The target was D-glycero-beta-D-manno-heptose-1,7-bisphosphate 7-phosphatase from Haemophilus influenzae.

Target sequence: MNKAIFLDRDGTLNIDYGYVHEIDNFKFIDGVIDALRELKKMGYMLVLVTNQSGIARGYFSEDQFLQLTEWMDWSLAEQDVDLDGIYYCPHHSEGKGEYKEDCDCRKPKSGMLLQAIKELKIDPTQSIMVGDKVEDLKAGIGAKVKMNVLVRTGKPVTGEGEGIADYVLDSIVDLPRILKRLKK

Starting minibinder sequence: MRRLLDKEVRKKLRKIYKELRKEYLEENGLNPDEYSPEENGGLLDPEQFKKVYDSYKEEKKEYLKKKQ

In silico complex, binder last:
């Protein structure tokens, strides 16, 4: 069984400019790549779980999202960060055509995390969810992860978020240090 | 929900892209070694990526067909 860090994308790994779907608008938050590399060295799988309702709303195509995602994945790999899984939800209940769906995988529901747990043989009791929104933490809680981490690099942190988070960090950049302290 | 291909397949696909990028740069009189990930903050050059990506998609299709 593997331990994992489940990762939101927008507002956690990259700057949340809103419906980011083009390479030119994708900017990693300072220090995130180094932090991910350190988490990998600590034995965590890295698993991306991202809502992409912009696809459902027709703001960009699934093909545009996949192009950006391959670029992101390979850019991380060039910096010695290999993502172990990449999961996304292109659906929304108010979406268009094939994407109009109240999908069980759209956060705050836990479907993406649960599928990753099954496919990658992850032990949620040794695993962590990191995101910038309450729905990220709720998805982690529903998947029974050990620790839920809220970051301040995306949407403003709410009182509800503070109430359910195990840790609130200025950035995921601080997570390796926190985990090392907890091991002592 | 949807997901990308597993990690090992993605590594092989990355190699395919890198060969096409190298060919593109050389055909245009550019030195592939001048476009390092560190210059782009550890990322692949976005302009070159977009220009090569359509060719990569065709090679990806062929690669996945052979793996069946």

All structures were computed models of the binder with its target, so every binding outcome is a prediction rather than a measurement.

Incorporating R2L, R10Y, D45I and K50E into the starting binder was predicted to reduce affinity sharply. In the binder's N-terminal loop, L2 kept the backbone hydrogen bond to target Y88 but lost the salt bridge to E62. In the first helix, Y10 could not reproduce arginine's salt bridge to target D73 or its hydrogen bond to the L83 backbone. E50, in the second helix, gave up target I23 and D24, while position 45 made no steady contact either way. No single loss could be blamed, and the starting binder remained the working design.

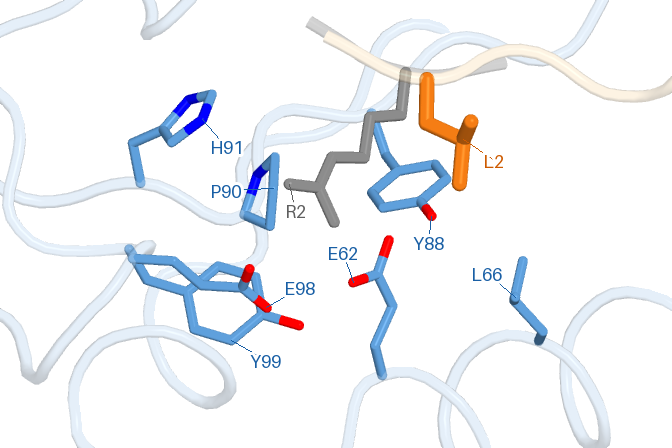
R2L near target E62, Y88 and P90, with the old side chain gray, the new one orange and target residues blue. Each close-up shows one of several predicted models, with close polar atoms joined by dashes; the text counts only contacts that most of the models share.

After L4Q, K7Q, L13S and Y53L, the modeled binder held the target far more loosely than the working design did. Binder L4 had nestled against target L66, T69, I86 and Y88 and made a backbone hydrogen bond to I86. Glutamine, probably too polar for that largely hydrophobic patch, met only Y87. Binder Q7 lost the salt bridge to target D84, L53 lacked the hydroxyl that had bonded to target E70, and position 13 stayed peripheral. The whole binder also shifted.

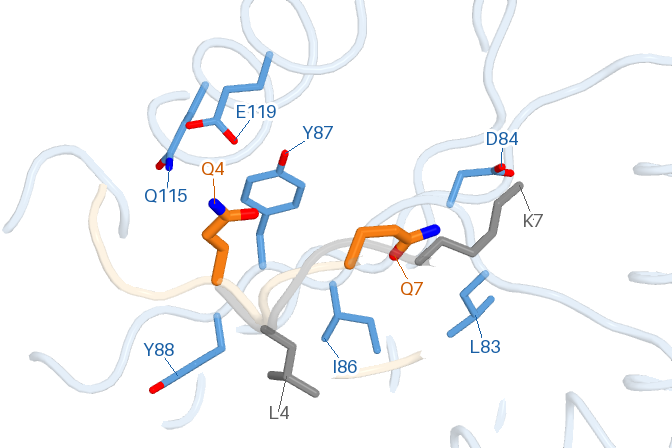
L4Q and K7Q near target D84, I86, Y87 and Y88.

Grafting Y17H, K18E, E38Q and L44E onto the working design left its predicted grip about the same. Binder H17 still lay against target W74, but E18 lost the salt bridge to target E78. In the loop between the binder's helices, Q38 only grazed the target, and both E44 and L43 let go of it. New contacts, including a backbone hydrogen bond from binder P37 to target W71, may have compensated. The substitutions were not kept.

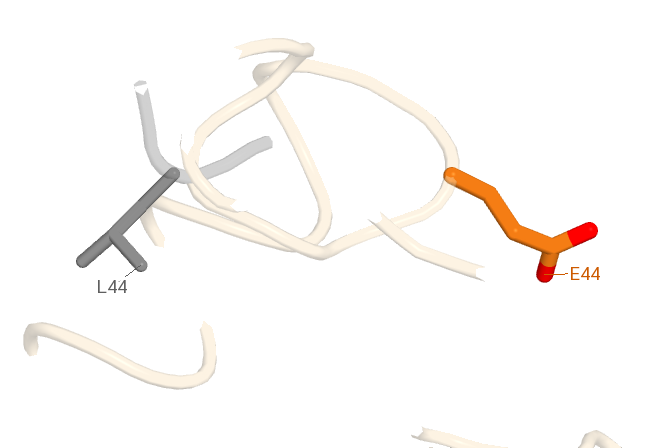
L44E, with the old binder laid onto the new pose and no target residue close enough to draw.

The binder was next changed by R2F, R10S, K18R and Y56Q, and a large predicted impairment followed. The complex could not be modeled with confidence, so there were no new contacts to interpret. The substitutions removed the side chains that had paired with target E62 and D73, along with the tyrosine that had engaged target E70 and W74, but their effects could not be separated.

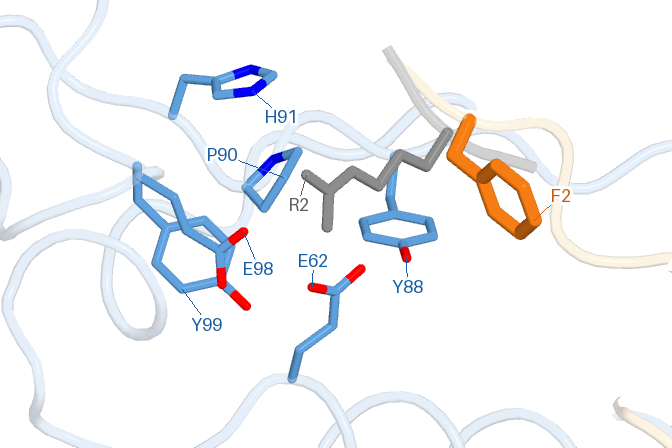
R2F near target E62, Y88 and P90.

Incorporating L44M alone made no appreciable difference to predicted affinity. Like leucine, methionine rested against target W74 and E78, while its backbone hydrogen-bonded to W71 and S75. Elsewhere, binder G42 gained a backbone hydrogen bond to target Q79, and binder F49 reached target E70. Swapping similar hydrophobic side chains need not disturb backbone bonds, which may explain the tolerance. L44 stayed.

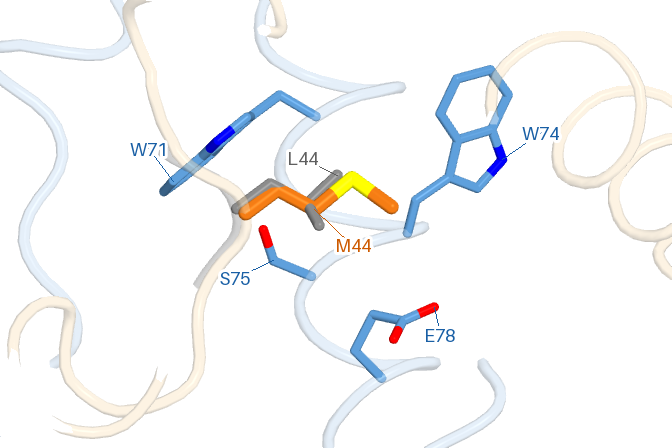
L44M beside target W71, W74, S75 and E78.

After R10H, E38D, L43A and Y53L, the binder was predicted to hold on much more loosely. H10 still touched target D73 and I86, but the shorter, mostly neutral histidine made neither of arginine's polar bonds. Binder A43 left target F28, W71 and S75 for E78, L53 lost the hydrogen bond to target E70, and D38 made no steady contact. Binder R14 formed salt bridges with target D73 and D82, evidently without making up the loss.

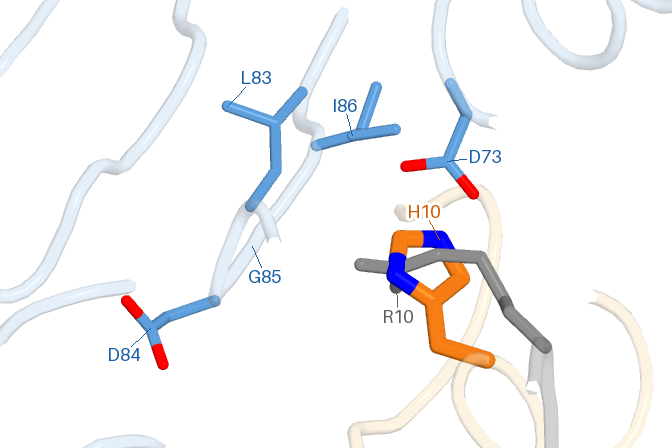
R10H near target D73, L83 and I86.

Grafting Y56H onto the working design greatly loosened its computed grip. Y56, in the binder's second helix, had hydrogen-bonded to target E70 and leaned against both E70 and W74, whereas histidine made no steady contact. The effect spread to the first helix, where binder R14 and K18 lost their salt bridges to target E78. This lone substitution suggested that tyrosine's reach, ring and hydroxyl helped seat the whole binder.

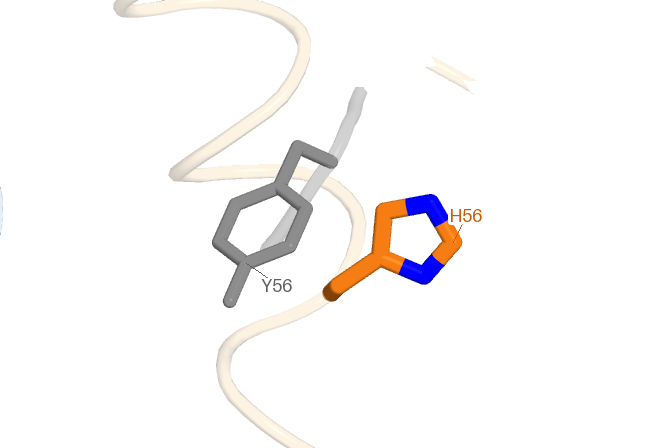
Y56H, with the old binder laid onto the new pose and no target residue near enough to show.

The binder was changed by L43N, and predicted binding was impaired. Leucine had covered target F28, W71 and S75 from the connecting loop, but asparagine kept only W71. Its neighbor, binder L44, also lost contact with target W74 and the backbone hydrogen bond to W71. A polar amide was probably a poor match for this aromatic surface, so L43 was retained.

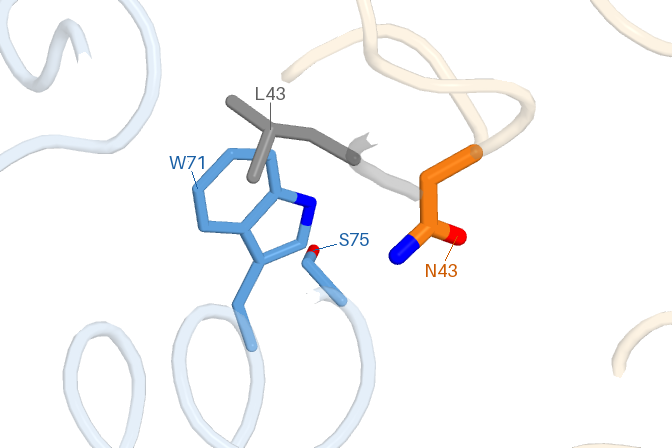
L43N near target W71 and S75, with the old binder laid onto the new pose.

Incorporating K18L was predicted to boost affinity. Lysine in the binder's first helix had formed a salt bridge with target E78, which leucine merely brushed. Binder G42 and F49 gained contacts with target Q79 and E70, respectively, but the same gains had accompanied L44M without benefit, so the contacts did not explain the result. Exposed salt bridges often contribute little because water competes for both charges, and this one appeared dispensable. K18L entered the working design.

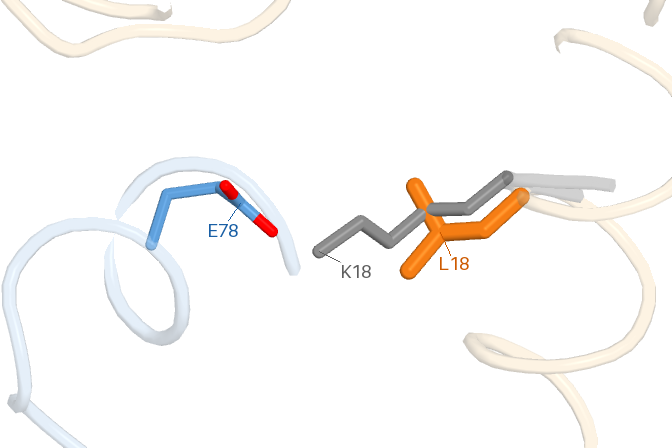
K18L beside target E78.

After R2H, R3K, P37V and E38M, the modeled binder held the target more tightly than the working design did. H2 gave up the salt bridge to target E62 but kept its contacts with Y88 and P90, and K3 preserved those with target Y87 and E119. The larger change lay in the connecting loop. Where proline had only skimmed target E78, V37 made backbone hydrogen bonds to W71 and E78 and sat against W74 and E78. Previously unengaged position 38 now met target F28 and S75, as binder L43 left F28, and binder S36 hydrogen-bonded to target E78. A better-seated loop was a plausible cause, although no substitution was isolated. All four were carried forward.

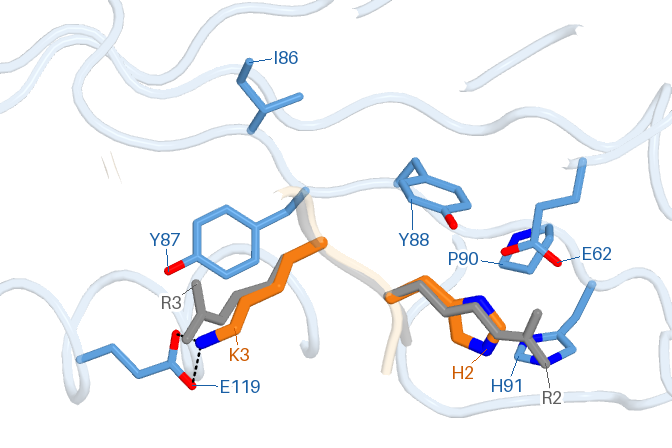
R2H and R3K near target E62, Y87, Y88, P90 and E119.

Grafting K12Q onto this working design left its predicted grip essentially unchanged. Neither lysine nor glutamine at this position in the binder's first helix touched the target steadily, so removing the charge probably had little to disturb. K12 was retained.

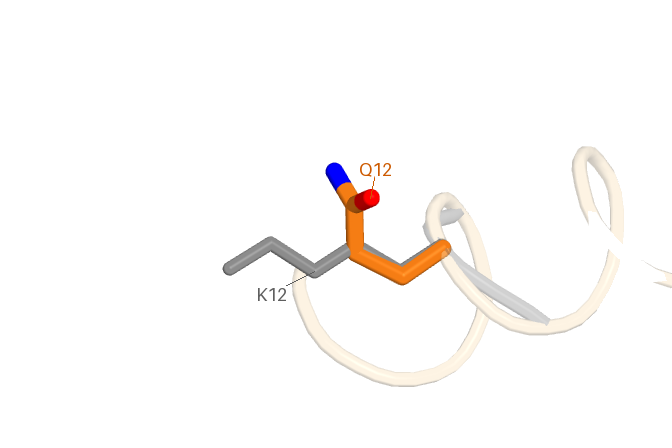
K12Q, with no target residue close enough to draw.

The binder was then changed by H2W, K3Y, M38Y and Y56K, with severe impairment of predicted binding. No reliable arrangement of the complex emerged. Bulky aromatics had replaced residues that met target Y88, E119 and F28, and the tyrosine at binder position 56 was gone. The earlier Y56H result made that last change a reasonable suspect, without clearing the others.

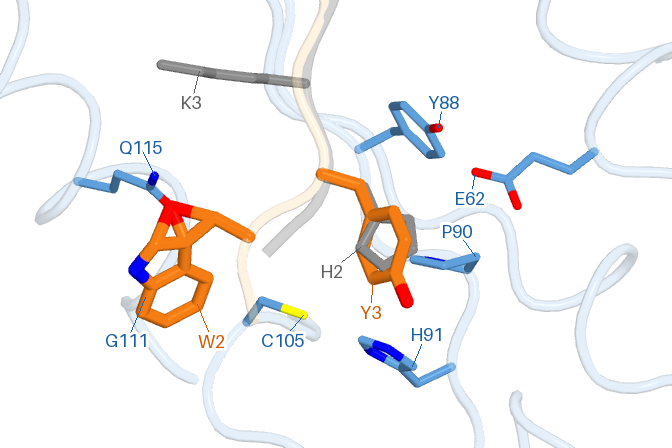
H2W and K3Y near target Y88, P90 and Q115.

Incorporating M1Y, K3R, K11I and Y17G was predicted to reduce affinity greatly. Binder Y1 added target C105 to its contact with Q115, R3 kept the salt bridge to target E119, and position 11 stayed marginal. G17, however, had no side chain to cover target W74, and glycine also tends to destabilize helices. The binder shifted, and its L4 lost contact with target Y88. Y17G was a plausible contributor, though not a proven one.

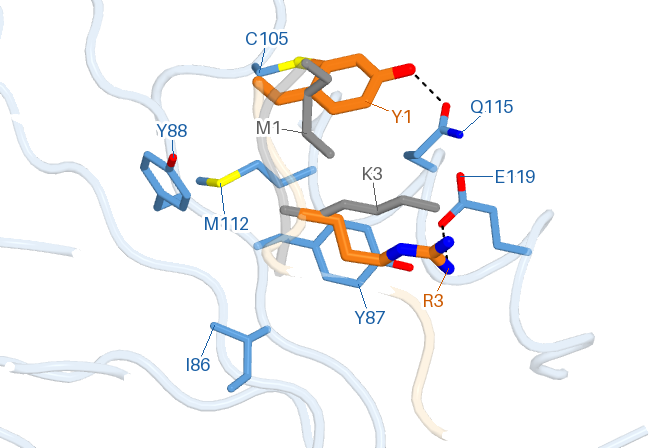
M1Y and K3R near target Y87, C105, Q115 and E119.

After Y17M alone, the binder was predicted to hold on more loosely. Methionine still touched target W74, and binder M38 and F49 even gained contacts, so the contacts by themselves did not account for the decline. A flat ring may have suited the tryptophan better than a flexible chain did, which would also fit the earlier tolerance of histidine in a combined variant. Y17 stayed.

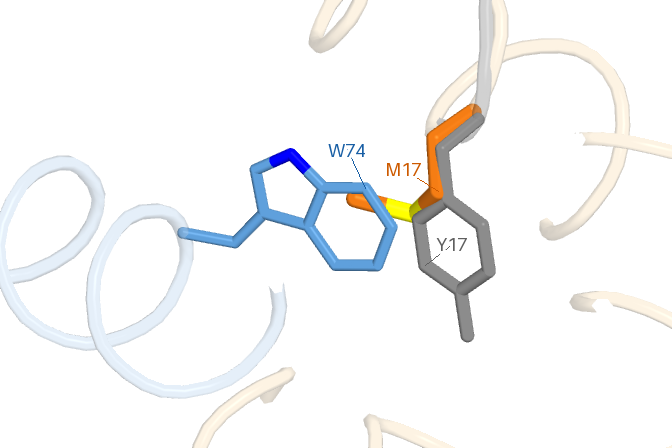
Y17M beside target W74.

Grafting M1R, L4N, Y35F and F49L onto the working design loosened its modeled grip considerably. Binder R1 found a salt bridge with target E101, but N4, like glutamine before it, abandoned the hydrophobic patch for target Y87. The N-terminal segment slipped by a residue, with binder K3 and L5 taking over the backbone bonds to target Y88 and I86. Binder L49 lost target I23, while position 35 remained marginal. The slippage suggested that L4 had helped hold this segment in register.

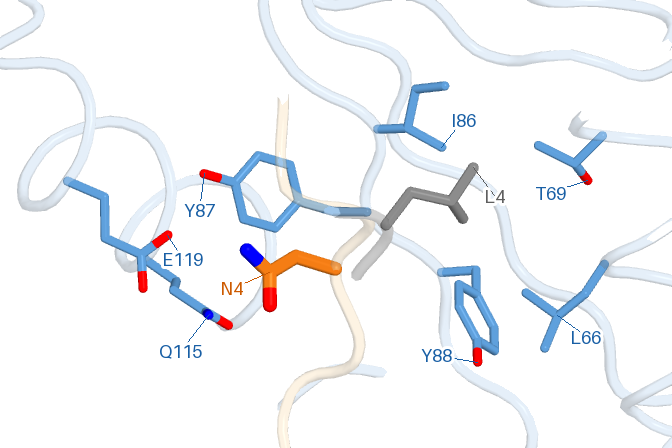
L4N near target L66, T69, I86, Y87 and Y88.

The binder was changed by K60R, with no net effect on predicted binding. Both side chains reached from the second helix to form a salt bridge with target E70, so either positive group seemed adequate. The working design kept K60.

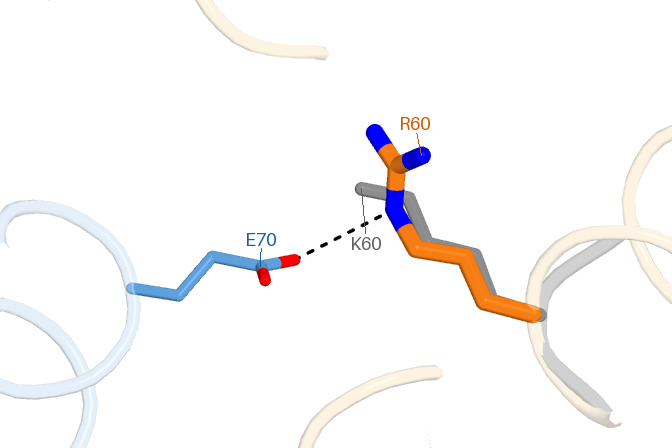
K60R beside target E70.

Incorporating L13V did not appreciably alter predicted affinity. Leucine in the binder's first helix had only grazed target E70, and the shorter valine made no steady contact. There was apparently little to lose, and the substitution was not adopted.

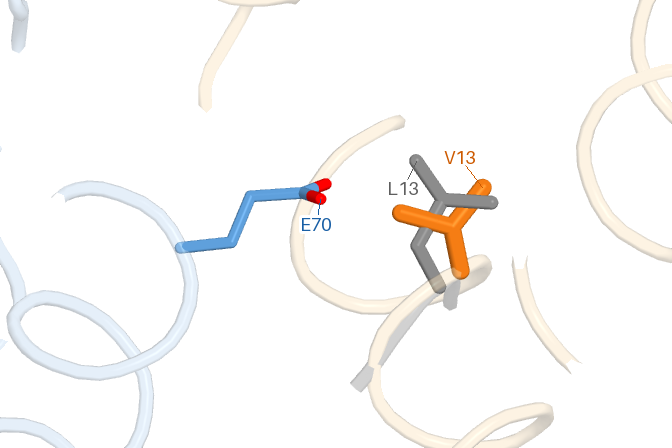
L13V near target E70.

After V37N, the modeled binder held the target about as tightly as the working design did. Asparagine preserved the loop's backbone hydrogen bonds to target W71 and E78 and its contact with W74. It added hydrogen bonds to target S75 and the W71 backbone, but these may only have repaid the cost of shedding water. V37 remained.

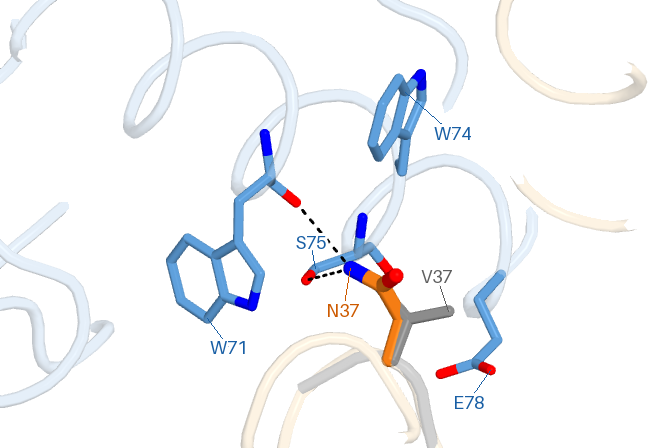
V37N beside target W71, W74, S75 and E78.

The best design overall carried R2H, R3K, K18L, P37V and E38M, and was predicted to bind far better than the starting binder, with a confidently modeled interface.

Final sequence: MHKLLDKEVRKKLRKIYLELRKEYLEENGLNPDEYSVMENGGLLDPEQFKKVYDSYKEEKKEYLKKKQ

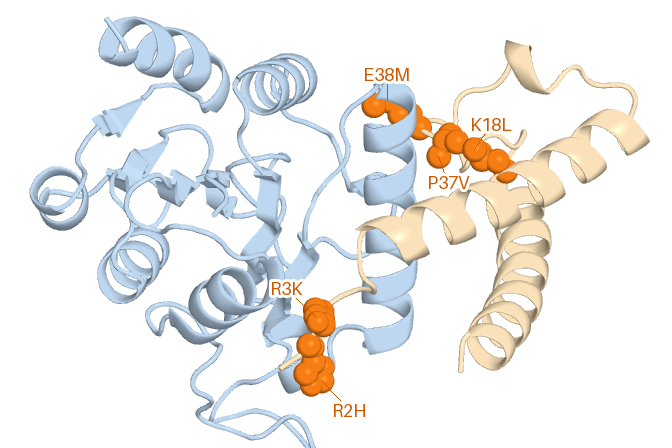
The final complex, with the target pale blue, the binder pale orange and the side chains that differ from the start shown as orange spheres.

Taken together, the predictions favored a binder that covered the target helix bearing E70, W71, W74 and E78 while pairing with the strand from I86 to Y88. The clearest preferences were for tyrosine at binder position 56, against target E70 and W74, and an aromatic ring at position 17, against W74. Evidence from combined variants also favored hydrophobic L4 beside target L66 and I86, arginine at binder position 10 for target D73, and tyrosine at position 53 for target E70. Lysine or arginine served at binder positions 3 and 60, opposite target E119 and E70, respectively.

In the connecting loop, the predictions favored backbone hydrogen bonds from position 37, which valine and asparagine both supplied, and hydrophobic cover for target F28, provided first by binder L43 and later by M38. They disfavored replacing Y56, removing the ring at 17, or making 43 polar while it covered that surface, and less certainly, polar residues at 4 or loss of R10. Extra charge pairs were not reliably rewarded: leucine outperformed lysine at binder position 18, and the best design did without the salt bridges to target E62 and E78.